User: The target is a putative DNA-binding protein from Hyphomicrobiales.

Target sequence: MQTINWNKAAIRKVSVRLDGHATSFSLEQPFLDILKTMAQNRKIAFARLVAQIDESRPAHINLSSALRLAVLESLTKHIASPAVNH

Starting antibody Fv: VH: QVQLVQSGAEVKKPGASVKVSCKASGYTFNGYAMHWVRQAPGQGLEWMGHIAPNRGRIKYAPRLQDRVTMTRDTSTSTVYMELSSLRSEDTAVYYCARPNSIFEEDPGPFAYWGQGTTVTVSS VL: DVVMTQSPLSLPVTLGQPASISCKSSQSLQDEDGYNDLNWFQQRPGQSPRRLIYKASYRSSGVPDRFSGSGSGTDFTLKISRVEAEDVGVYYCMQDLETPYTFGQGTRLEIK

Modelled complex:
């Protein structure tokens, strides 16, 4: 059984430029780490990944929540969509 | 399978308006942006603007912003582009184009294109 | 607006020979993490455009490996290692770093 590393629970405030505006959000380090990996896998800057998620989110979902949900969707996609080429 | 099917060719007089439709199928319509790009005869491509996913934020190319209106109808999975005060220079093939989402292997712009709609503006 | 300049505008090529198309931007297309927001499209006669390359060097799914993209910053190149008859058409570079997204003038590739 894996245990949670509670030392990584620290919330980080991050600022990025979106559509010419500085935007801030706060996330726990494990979510930031996965978002950065997602950006690398997609061959886009971290700020661009955040901009794409911000642009796609419904109005009632704040940016931090949308970012956590994007991480969850990415991880769930790996679980639910095994490689079909194998 | 993603398909973008556009409305038929149109002939208009200067000063009129045209509204081109782009019906999408094979994907979750609201989860993707839709762009419009036009091509005058024998000329290159010009980006006209887009509608963002979900919230539907719109950006227009500055050269067209006073004359172009983009809307969508989620119940029919259709995006519309309306261009008003038509001039002969607006004679072109008009394309809708969809980017890929952040969850797809081939990210980035204009992964799928409609078949094009010819709009002819003549007096 | 970012200006995209292609050369040559007309490119006659012998079947089986390589082809190379240059695209230059009026400003750097690198984002803050060093990725280049430069794309290449092919438009065959009478068809809609088709994306060939994204992020300067990554081939889209279904694009033959004889197509390759390279470059960074303001200077980019599309190469076709061995031109085939089906490659006839117009090739466009496009930047999606900032709106309005802008295209090069196009390069018409023809078989001699």
């Amino acid at each position: 059984m894996q245990t949670i590393n509670w030392n990584k629970a620290a919330i980080r405030k991050v600022s990025v430029r979106l559509d010419g505006h500085a935007t801030s959000f706060s996330l726990e380090q494990p979510f930031l780490d996965i978002l950065k990996t997602m950006a690398q896998n997609r061959k886009i800057a971290f700020a661009r990944l955040v901009a794409q998620i911000d642009e796609s989110r419904p109005a009632h979902i704040n940016l931090s929540s949308a970012l956590r949900l994007a991480v969850l969707e990415s991880l769930t996609k790996h679980i639910a969509s095994p490689a079909v080429n194998h | 399978q993603v398909q973008l099917v556009q409305s038929g060719a149109e002939v208009k007089k200067p000063g009129a308006s045209v509204k081109v439709s782009c019906k999408a199928s094979g994907y979750t319509f609201n989860g993707y942006a839709m762009h419009w790009v036009r091509q005058a005869p024998g000329q290159g491509l010009e980006w006209m603007g887009h509608i963002a996913p979900n919230r539907g934020r719109i950006k227009y190319a500055p050269r067209l912003q006073d004359r172009v209106t983009m809307t969508r109808d989620t119940s029919t999975s259709t995006v519309y582009m309306e261009l008003s005060s038509l001039r002969s220079e607006d004679t072109a093939v008009y394309y809708c184009a969809r980017p890929n989402s952040i969850f797809e292997e081939d990210p980035g712009p204009f992964a799928y294109w409609g078949q094009g709609t010819t709009v002819t503006v003549s007096s | 607006d970012v200006v995209m300049t292609q050369s040559p505008l007309s490119l006659p090529v012998t079947l089986g020979q390589p082809a190379s198309i240059s695209c230059k931007s009026s400003q750097s297309l690198q984002d803050e993490d060093g990725y280049n927001d430069l794309n290449w499209f092919q438009q065959r006669p009478g068809q809609s455009p088709r994306r060939l390359i994204y992020k300067a060097s990554y081939r889209s799914s279904g694009v033959p490996d004889r197509f390759s993209g390279s470059g960074s910053g303001t200077d980019f190149t599309l190469k076709i290692s061995r031109v085939e008859a089906e490659d006839v058409g117009v090739y466009y570079c496009m930047q999606d770093l900032e709106t309005p997204y802008t295209f090069g003038q196009g390069t018409r590739l023809e078989i001699k």

Expert: The structures and binding effects here are all model predictions, so experiments might show something different.

User: With each chain numbered sequentially, how does heavy Tyr32Pro/light Lys55Asn fare?

Expert: This candidate is strongly favored by the calculation and becomes the working design. Light Lys55 lies against target Lys43 and Ile44, whereas asparagine hydrogen-bonds to the Lys43 backbone and plausibly relieves repulsion between the lysines. Heavy Pro32 grazes target Ser56, where tyrosine has no stable contact. Elsewhere, heavy Asp106 gains a backbone hydrogen bond to target Arg42, and light Asp96 a salt bridge to target Arg48. Neither mutation can be credited alone.

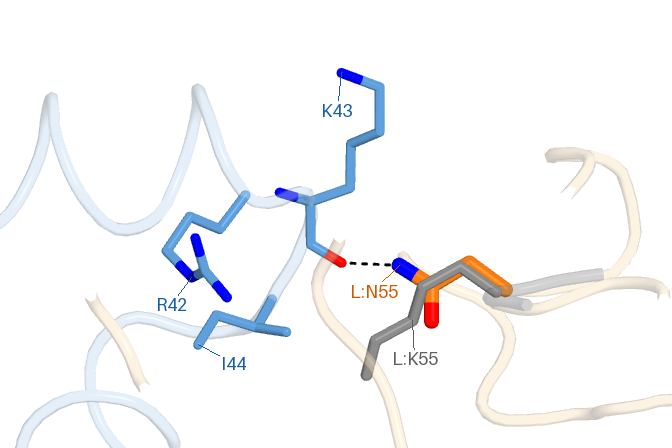
Light Lys55Asn is shown with the old side chain gray, the new one orange, and target Arg42, Lys43 and Ile44 blue. The close-ups each come from a single predicted structure, whose polar contacts are dashed; the discussion ignores those that don't recur across predictions.

User: What about heavy Ser101Asp/Ile102Leu?

Expert: The pair is predicted to be tolerated, with no real change, so the working design stays. Both positions keep their backbone hydrogen bonds to target Arg42. Heavy Ile102 nestles against target Leu49, Gln52 and Ile53, while the differently branched leucine retains only Ile53. The mutations could each be neutral, or could offset one another.

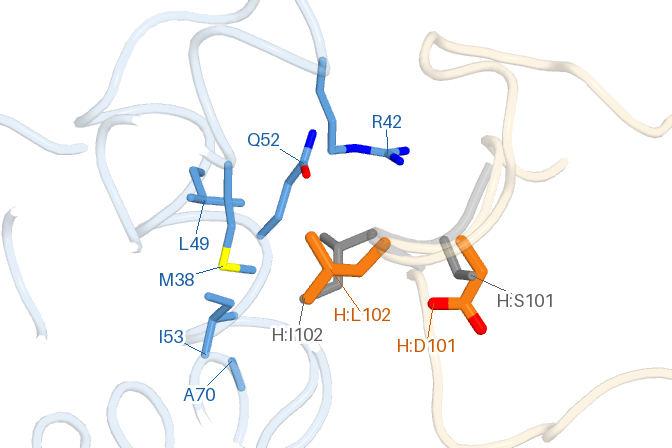
Heavy Ser101Asp/Ile102Leu appears with target Arg42, Leu49, Gln52 and Ile53.

User: And heavy Gly31Gln/Glu104Trp?

Expert: The calculation strongly disfavors it. Heavy residue 31 remains marginal to the interface, but Trp104 gives up the glutamate's backbone hydrogen bond to target Arg42 and only brushes Arg42 and Lys77. Heavy Asp106 also loses its bond to that arginine, and heavy Ile102 leaves target Leu49. The bulky ring may distort CDR-H3, though its effect is not isolated.

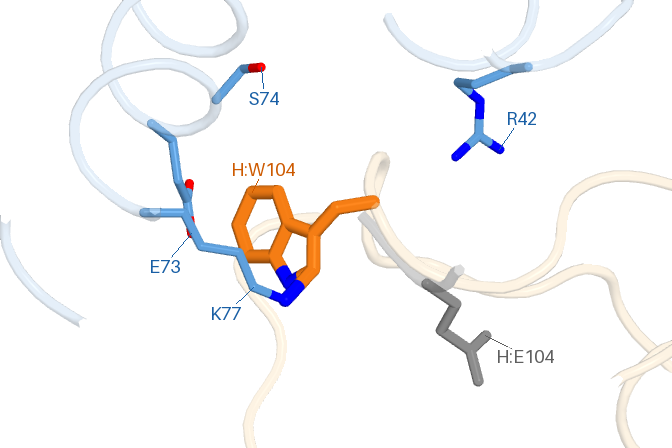
Heavy Glu104Trp is drawn with target Arg42, Glu73, Ser74 and Lys77.

User: What happens with heavy Ile102Leu/Asp106Tyr?

Expert: It is predicted to be damaging. Heavy Leu102 holds target Arg42, Leu49 and Ile53 but not Gln52. Heavy Tyr106 has no lasting contact in place of the aspartate's backbone bond to Arg42, and heavy Ser101 and Glu104 lose theirs too. Since leucine is tolerated in the earlier pair, tyrosine is suspect, but both may contribute.

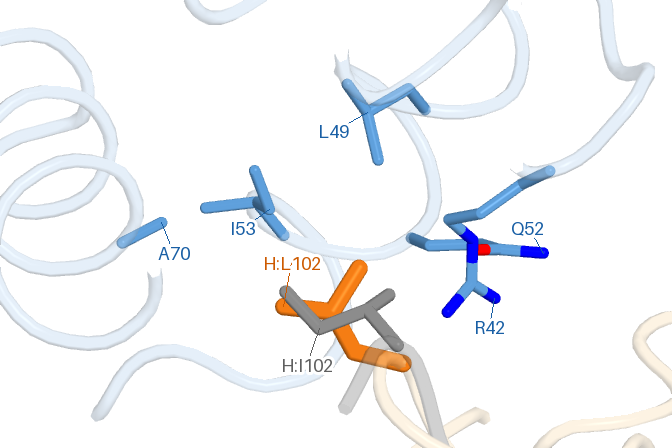
Heavy Ile102Leu is shown among target Arg42, Leu49, Gln52, Ile53 and Ala70.

User: How does heavy Glu104Tyr do alone?

Expert: It is disfavored by the calculation. Tyrosine keeps the backbone bond to target Arg42 and reaches target Asn85. However, while heavy Phe103 gains a bond to Arg42, heavy Ser101 and Asp106 lose theirs. Glutamate's negative charge probably suits the loop around this arginine better than an aromatic ring does.

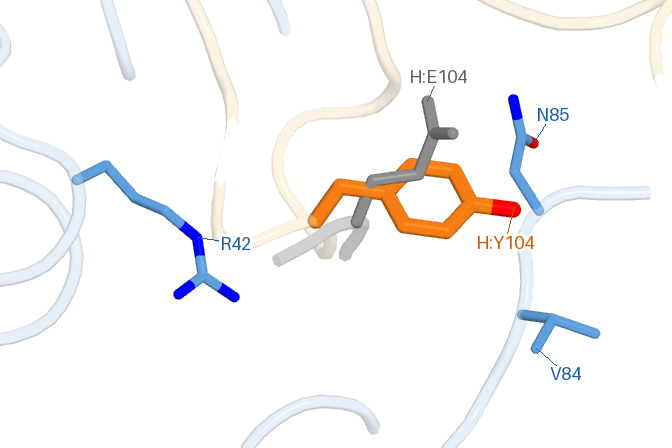
Heavy Glu104Tyr appears with target Arg42, Val84 and Asn85.

User: What does heavy Ser101Gln/Ile102Glu do?

Expert: This candidate is predicted to be severely damaging. Heavy Gln101 loses the backbone bond to target Arg42. Heavy Glu102 keeps its own but abandons target Leu49, Gln52 and Ile53, and neighboring heavy Phe103 loses its bond to target Lys77. A carboxylate is probably a poor match for that largely nonpolar patch, although the glutamine may share the blame.

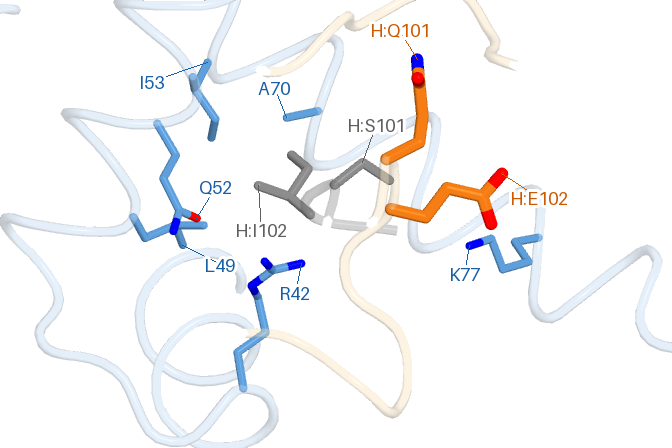
Heavy Ser101Gln/Ile102Glu is drawn with target Arg42, Leu49, Gln52, Ile53 and Lys77.

User: And heavy Ile102Asp/Phe103Asp?

Expert: It is strongly disfavored. In the working design, heavy Ile102 covers target Leu49, Gln52 and Ile53, while heavy Phe103 rests on target Ala70, Glu73 and Ser74. With the aspartates, the model cannot place the antibody reliably, so there are no new contacts to read. These helical surfaces presumably need hydrophobic bulk, and short charged side chains are costly to bury.

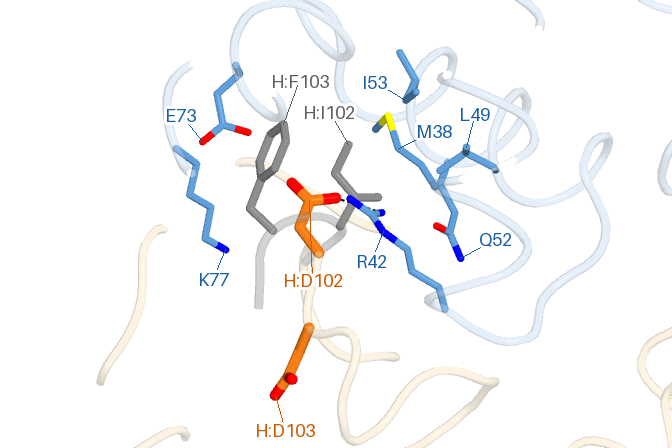
Heavy Ile102Asp/Phe103Asp is shown with target residues including Leu49, Ile53, Glu73 and Lys77.

User: What about heavy Ser101Asp by itself?

Expert: The mutation is predicted to be advantageous and joins the working design. Aspartate makes the same backbone bond to target Arg42 as serine, and light Asp31 loses a bond to target Ala45, so the contacts do not explain the gain. Extra negative charge near the arginine may help. The result also implies that heavy Ile102Leu cancels this benefit in the earlier pair.

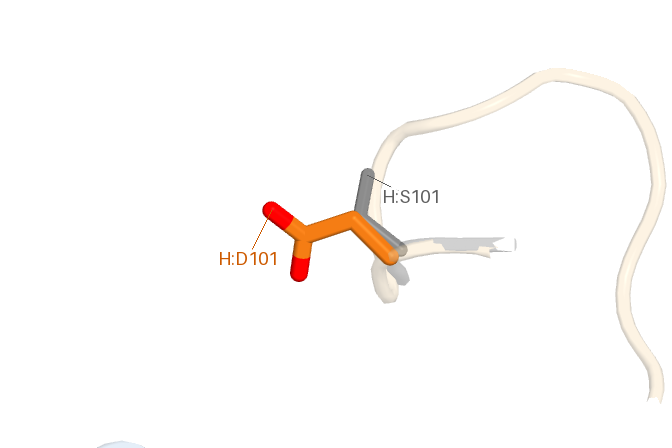
Heavy Ser101Asp is shown with no target residue near enough to draw.

User: How does heavy Pro107Asp/light Tyr35Glu fare?

Expert: The calculation disfavors it by a wide margin. Heavy Pro107 normally leans on target Arg42, and light Tyr35 lies across the target loop of Lys43, Ile44 and Ala45. The mutant has no dependable predicted arrangement. Acids apparently cannot replace the packing of these rings despite the basic residues nearby, though either mutation could dominate.

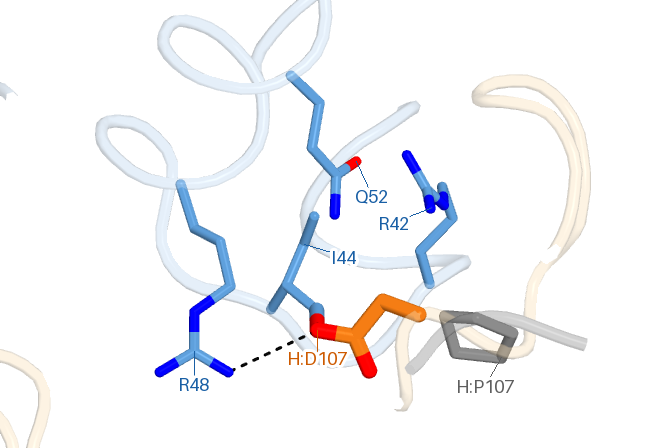
Heavy Pro107Asp appears with target Arg42, Ile44, Arg48 and Gln52.

User: And heavy Asn30Ser?

Expert: It is predicted to be tolerated, making no appreciable difference, and is not carried forward. Asparagine and serine both just skim target Ser56, consistent with a peripheral CDR-H1 position that contributes little.

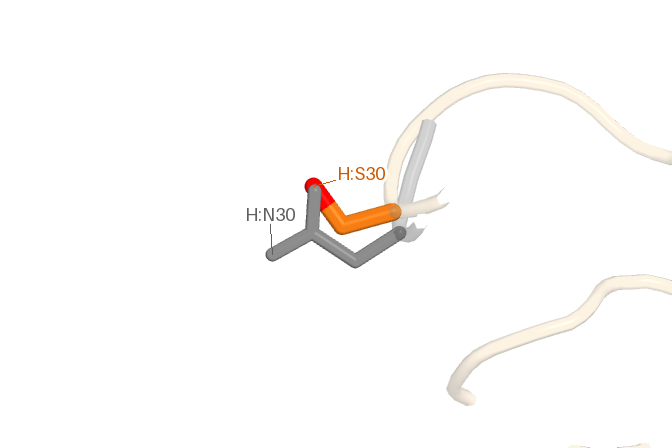
Heavy Asn30Ser is shown without target residues, as none is close enough.

User: What comes of heavy Gly56Asn/light Tyr58Asn?

Expert: The calculation favors this candidate, which becomes the working design. Heavy residue 56 has no stable contact before or after, and light Asn58 only grazes target Lys43, against which the tyrosine packs. Nearby CDR-H2 contacts shift: heavy Asn54 trades its bond to the target Ser56 backbone for bonds to the side chain and backbone of target Asp54, while heavy Arg55 loses contacts with that aspartate. Replacing a flexible glycine may reshape the loop, but neither mutation is tested alone.

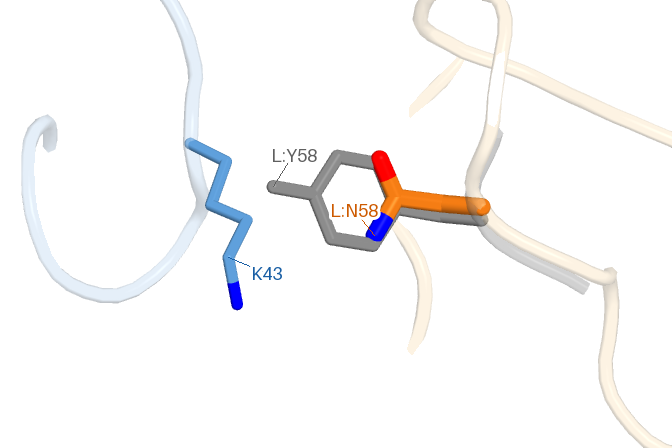
Light Tyr58Asn is drawn beside target Lys43.

User: What about heavy Ala52Asn?

Expert: It is predicted to be highly damaging. Asparagine keeps alanine's contact with target Glu55 and adds a hydrogen bond to its backbone. Yet heavy Asn54 switches from target Asp54 back to Ser56, and heavy Arg55 returns to Asp54, largely reversing the preceding shift. This site seems to need a small side chain more than an extra bond.

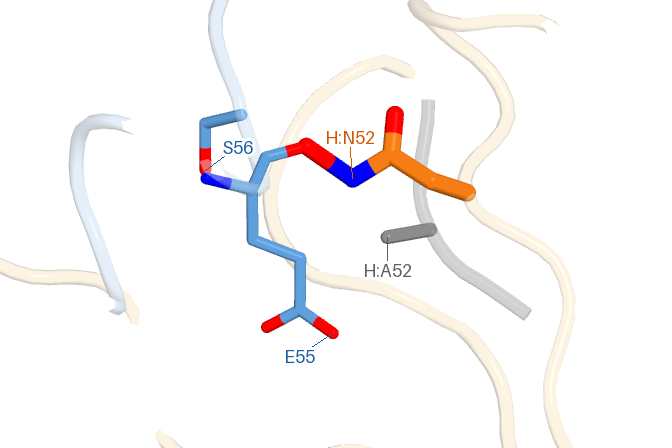
Heavy Ala52Asn appears with target Glu55 and Ser56.

User: How does light Asp31Tyr/Asn55Asp do?

Expert: The pair is strongly disfavored. Light Tyr31 spreads over target Ala45, Ala47 and Arg48, where aspartate hardly reaches Ala45. But light Asp55 loses the bond to the target Lys43 backbone, plausibly because it lacks asparagine's amide donor, and light Asp33 lets go of target Ala45 and Phe46. The added packing apparently cannot make up for these losses.

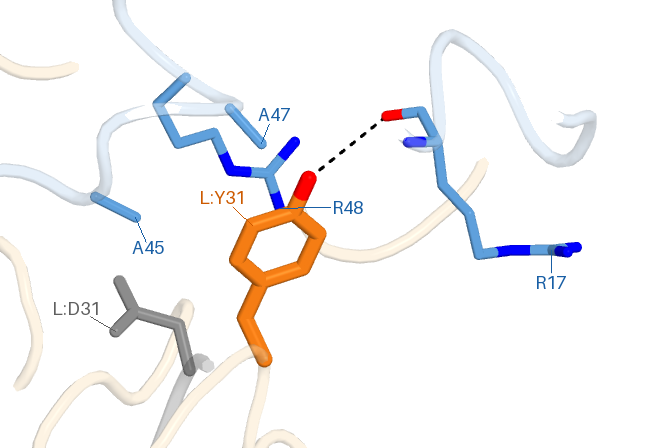
Light Asp31Tyr is shown with target Arg17, Ala45, Ala47 and Arg48.

User: And heavy Asn100Arg?

Expert: This mutation is predicted to be damaging. Asparagine's backbone bond to target Gln52 gives way to a glancing contact with target Arg42, and heavy Asp106 loses its bond to that residue. A long, positive side chain probably sits poorly in a loop that cradles another arginine.

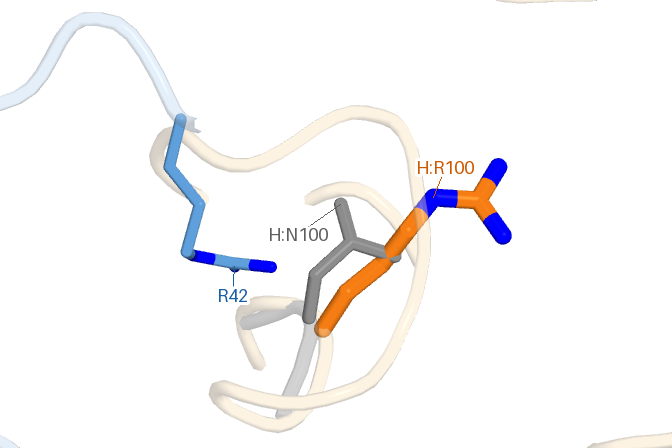
Heavy Asn100Arg is drawn with target Arg42.

User: What happens with heavy Glu104Tyr/Asp106Trp?

Expert: The calculation heavily disfavors it. Both positions lose their backbone bonds to target Arg42, as does heavy Asp101. Heavy Trp106 instead lies against target Asn41 and Arg42, while heavy Tyr104 merely brushes target Lys77. Although the lost bonds come from the backbone, the acidic side chains may support the loop shape and charge that allow them.

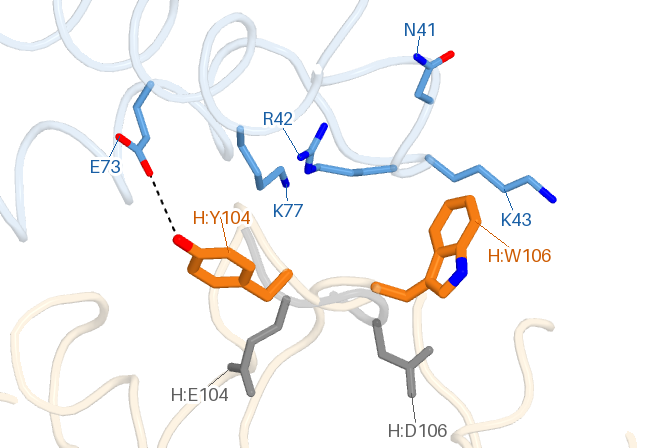
Heavy Glu104Tyr/Asp106Trp appears with target Asn41, Arg42, Lys43, Glu73 and Lys77.

User: What about heavy Asn30Thr/Pro53Leu?

Expert: The candidate is predicted to be tolerated, roughly level with the working design, which stays unchanged. Heavy Asn30 skims target Ser56 and heavy Pro53 rests against it, while neither replacement makes a persistent contact. Those contacts with Ser56 therefore look dispensable.

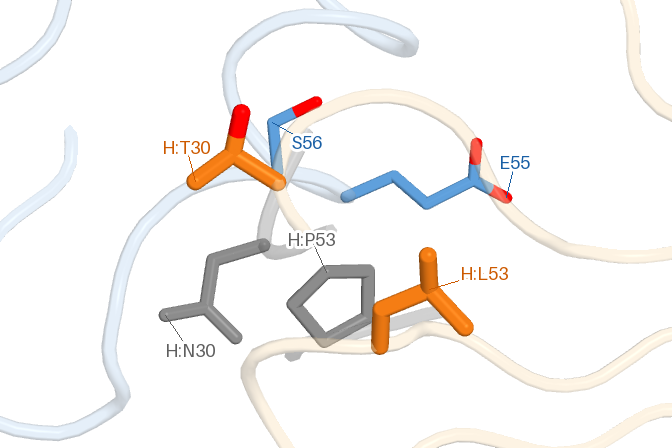
Heavy Asn30Thr/Pro53Leu is shown with target Glu55 and Ser56.

User: How does light Asp31Gly/Tyr35Phe fare?

Expert: It is disfavored by the calculation. Light Phe35 preserves the packing on target Lys43, Ile44 and Ala45, and light Gly31 loses only a faint contact with Ala45. Farther away, heavy Arg57 loses its salt bridge to target Glu55. The local contacts explain little, though added flexibility, lost charge or the missing hydroxyl could matter.

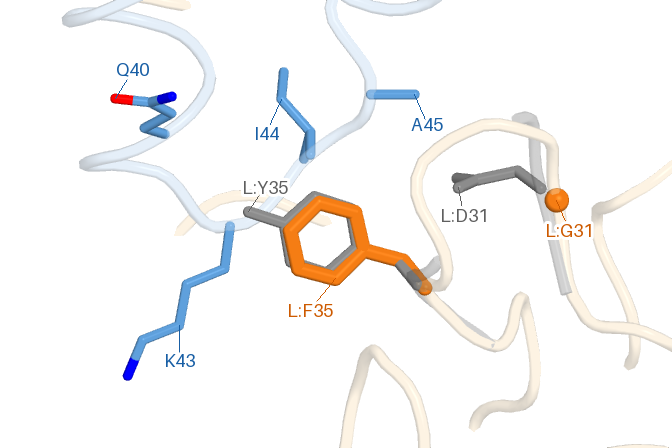
Light Asp31Gly/Tyr35Phe is drawn with target Gln40, Lys43, Ile44 and Ala45.

User: And heavy Arg57Ser/Pro107Ala?

Expert: This pair is predicted to be damaging. Heavy Arg57 forms salt bridges with target Asp19, Asp54 and Glu55 and bonds to the target Ala51 backbone, whereas serine only rests against Glu55. Heavy Ala107 keeps proline's contact with target Arg42 but not Ile44. Leaving the acidic patch without a positive partner is a likely cost, though it cannot be separated from the lost packing.

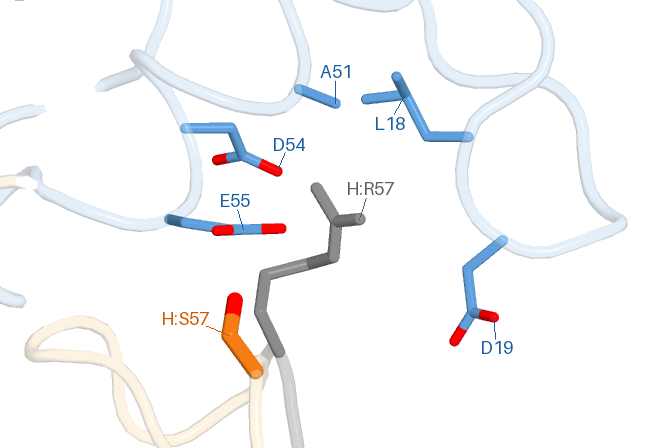
Heavy Arg57Ser appears with target Leu18, Asp19, Ala51, Asp54 and Glu55.

User: Which design comes out best overall?

Expert: The working design carrying heavy Tyr32Pro/Gly56Asn/Ser101Asp and light Lys55Asn/Tyr58Asn does. The calculation strongly favors it over the start, and its interface is predicted with confidence.

Final sequence: VH: QVQLVQSGAEVKKPGASVKVSCKASGYTFNGPAMHWVRQAPGQGLEWMGHIAPNRNRIKYAPRLQDRVTMTRDTSTSTVYMELSSLRSEDTAVYYCARPNDIFEEDPGPFAYWGQGTTVTVSS VL: DVVMTQSPLSLPVTLGQPASISCKSSQSLQDEDGYNDLNWFQQRPGQSPRRLIYNASNRSSGVPDRFSGSGSGTDFTLKISRVEAEDVGVYYCMQDLETPYTFGQGTRLEIK

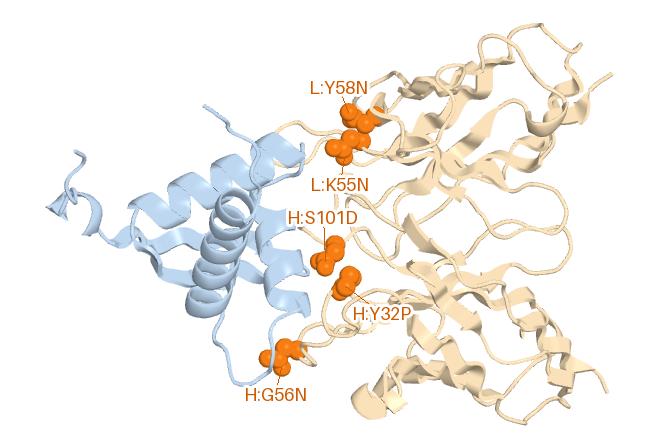
The whole final complex is shown with the target pale blue, the antibody pale orange, and side chains that differ from the start as orange spheres.

User: What does this target want from a binder?

Expert: The predictions favor an acidic CDR-H3, with heavy Asp101, Glu104 and Asp106 offering their backbones to target Arg42. Within that loop, they favor hydrophobic heavy Ile102 and Phe103 against the target helices, with isoleucine preferred to leucine. In CDR-H2, they favor a small heavy Ala52, a hydrogen-bonding heavy Asn54, and a positive heavy Arg57 facing target Asp19, Asp54 and Glu55.

Along the target stretch from Arg42 to Phe46, the preferred design has ring packing from heavy Pro107 and light Tyr35, plus hydrogen bonds from light Asn55 and Asp33. Light Asp37 and Asp96 pair with target Arg48, though neither is varied.

The predictions argue against aromatics at heavy 104 and 106, acids at heavy 102 and 103, arginine at heavy 100 and extra bulk at heavy 52, while heavy 30 and 53 appear permissive. Many of these preferences rest on paired mutations, so they are firmest where a single mutation supports them.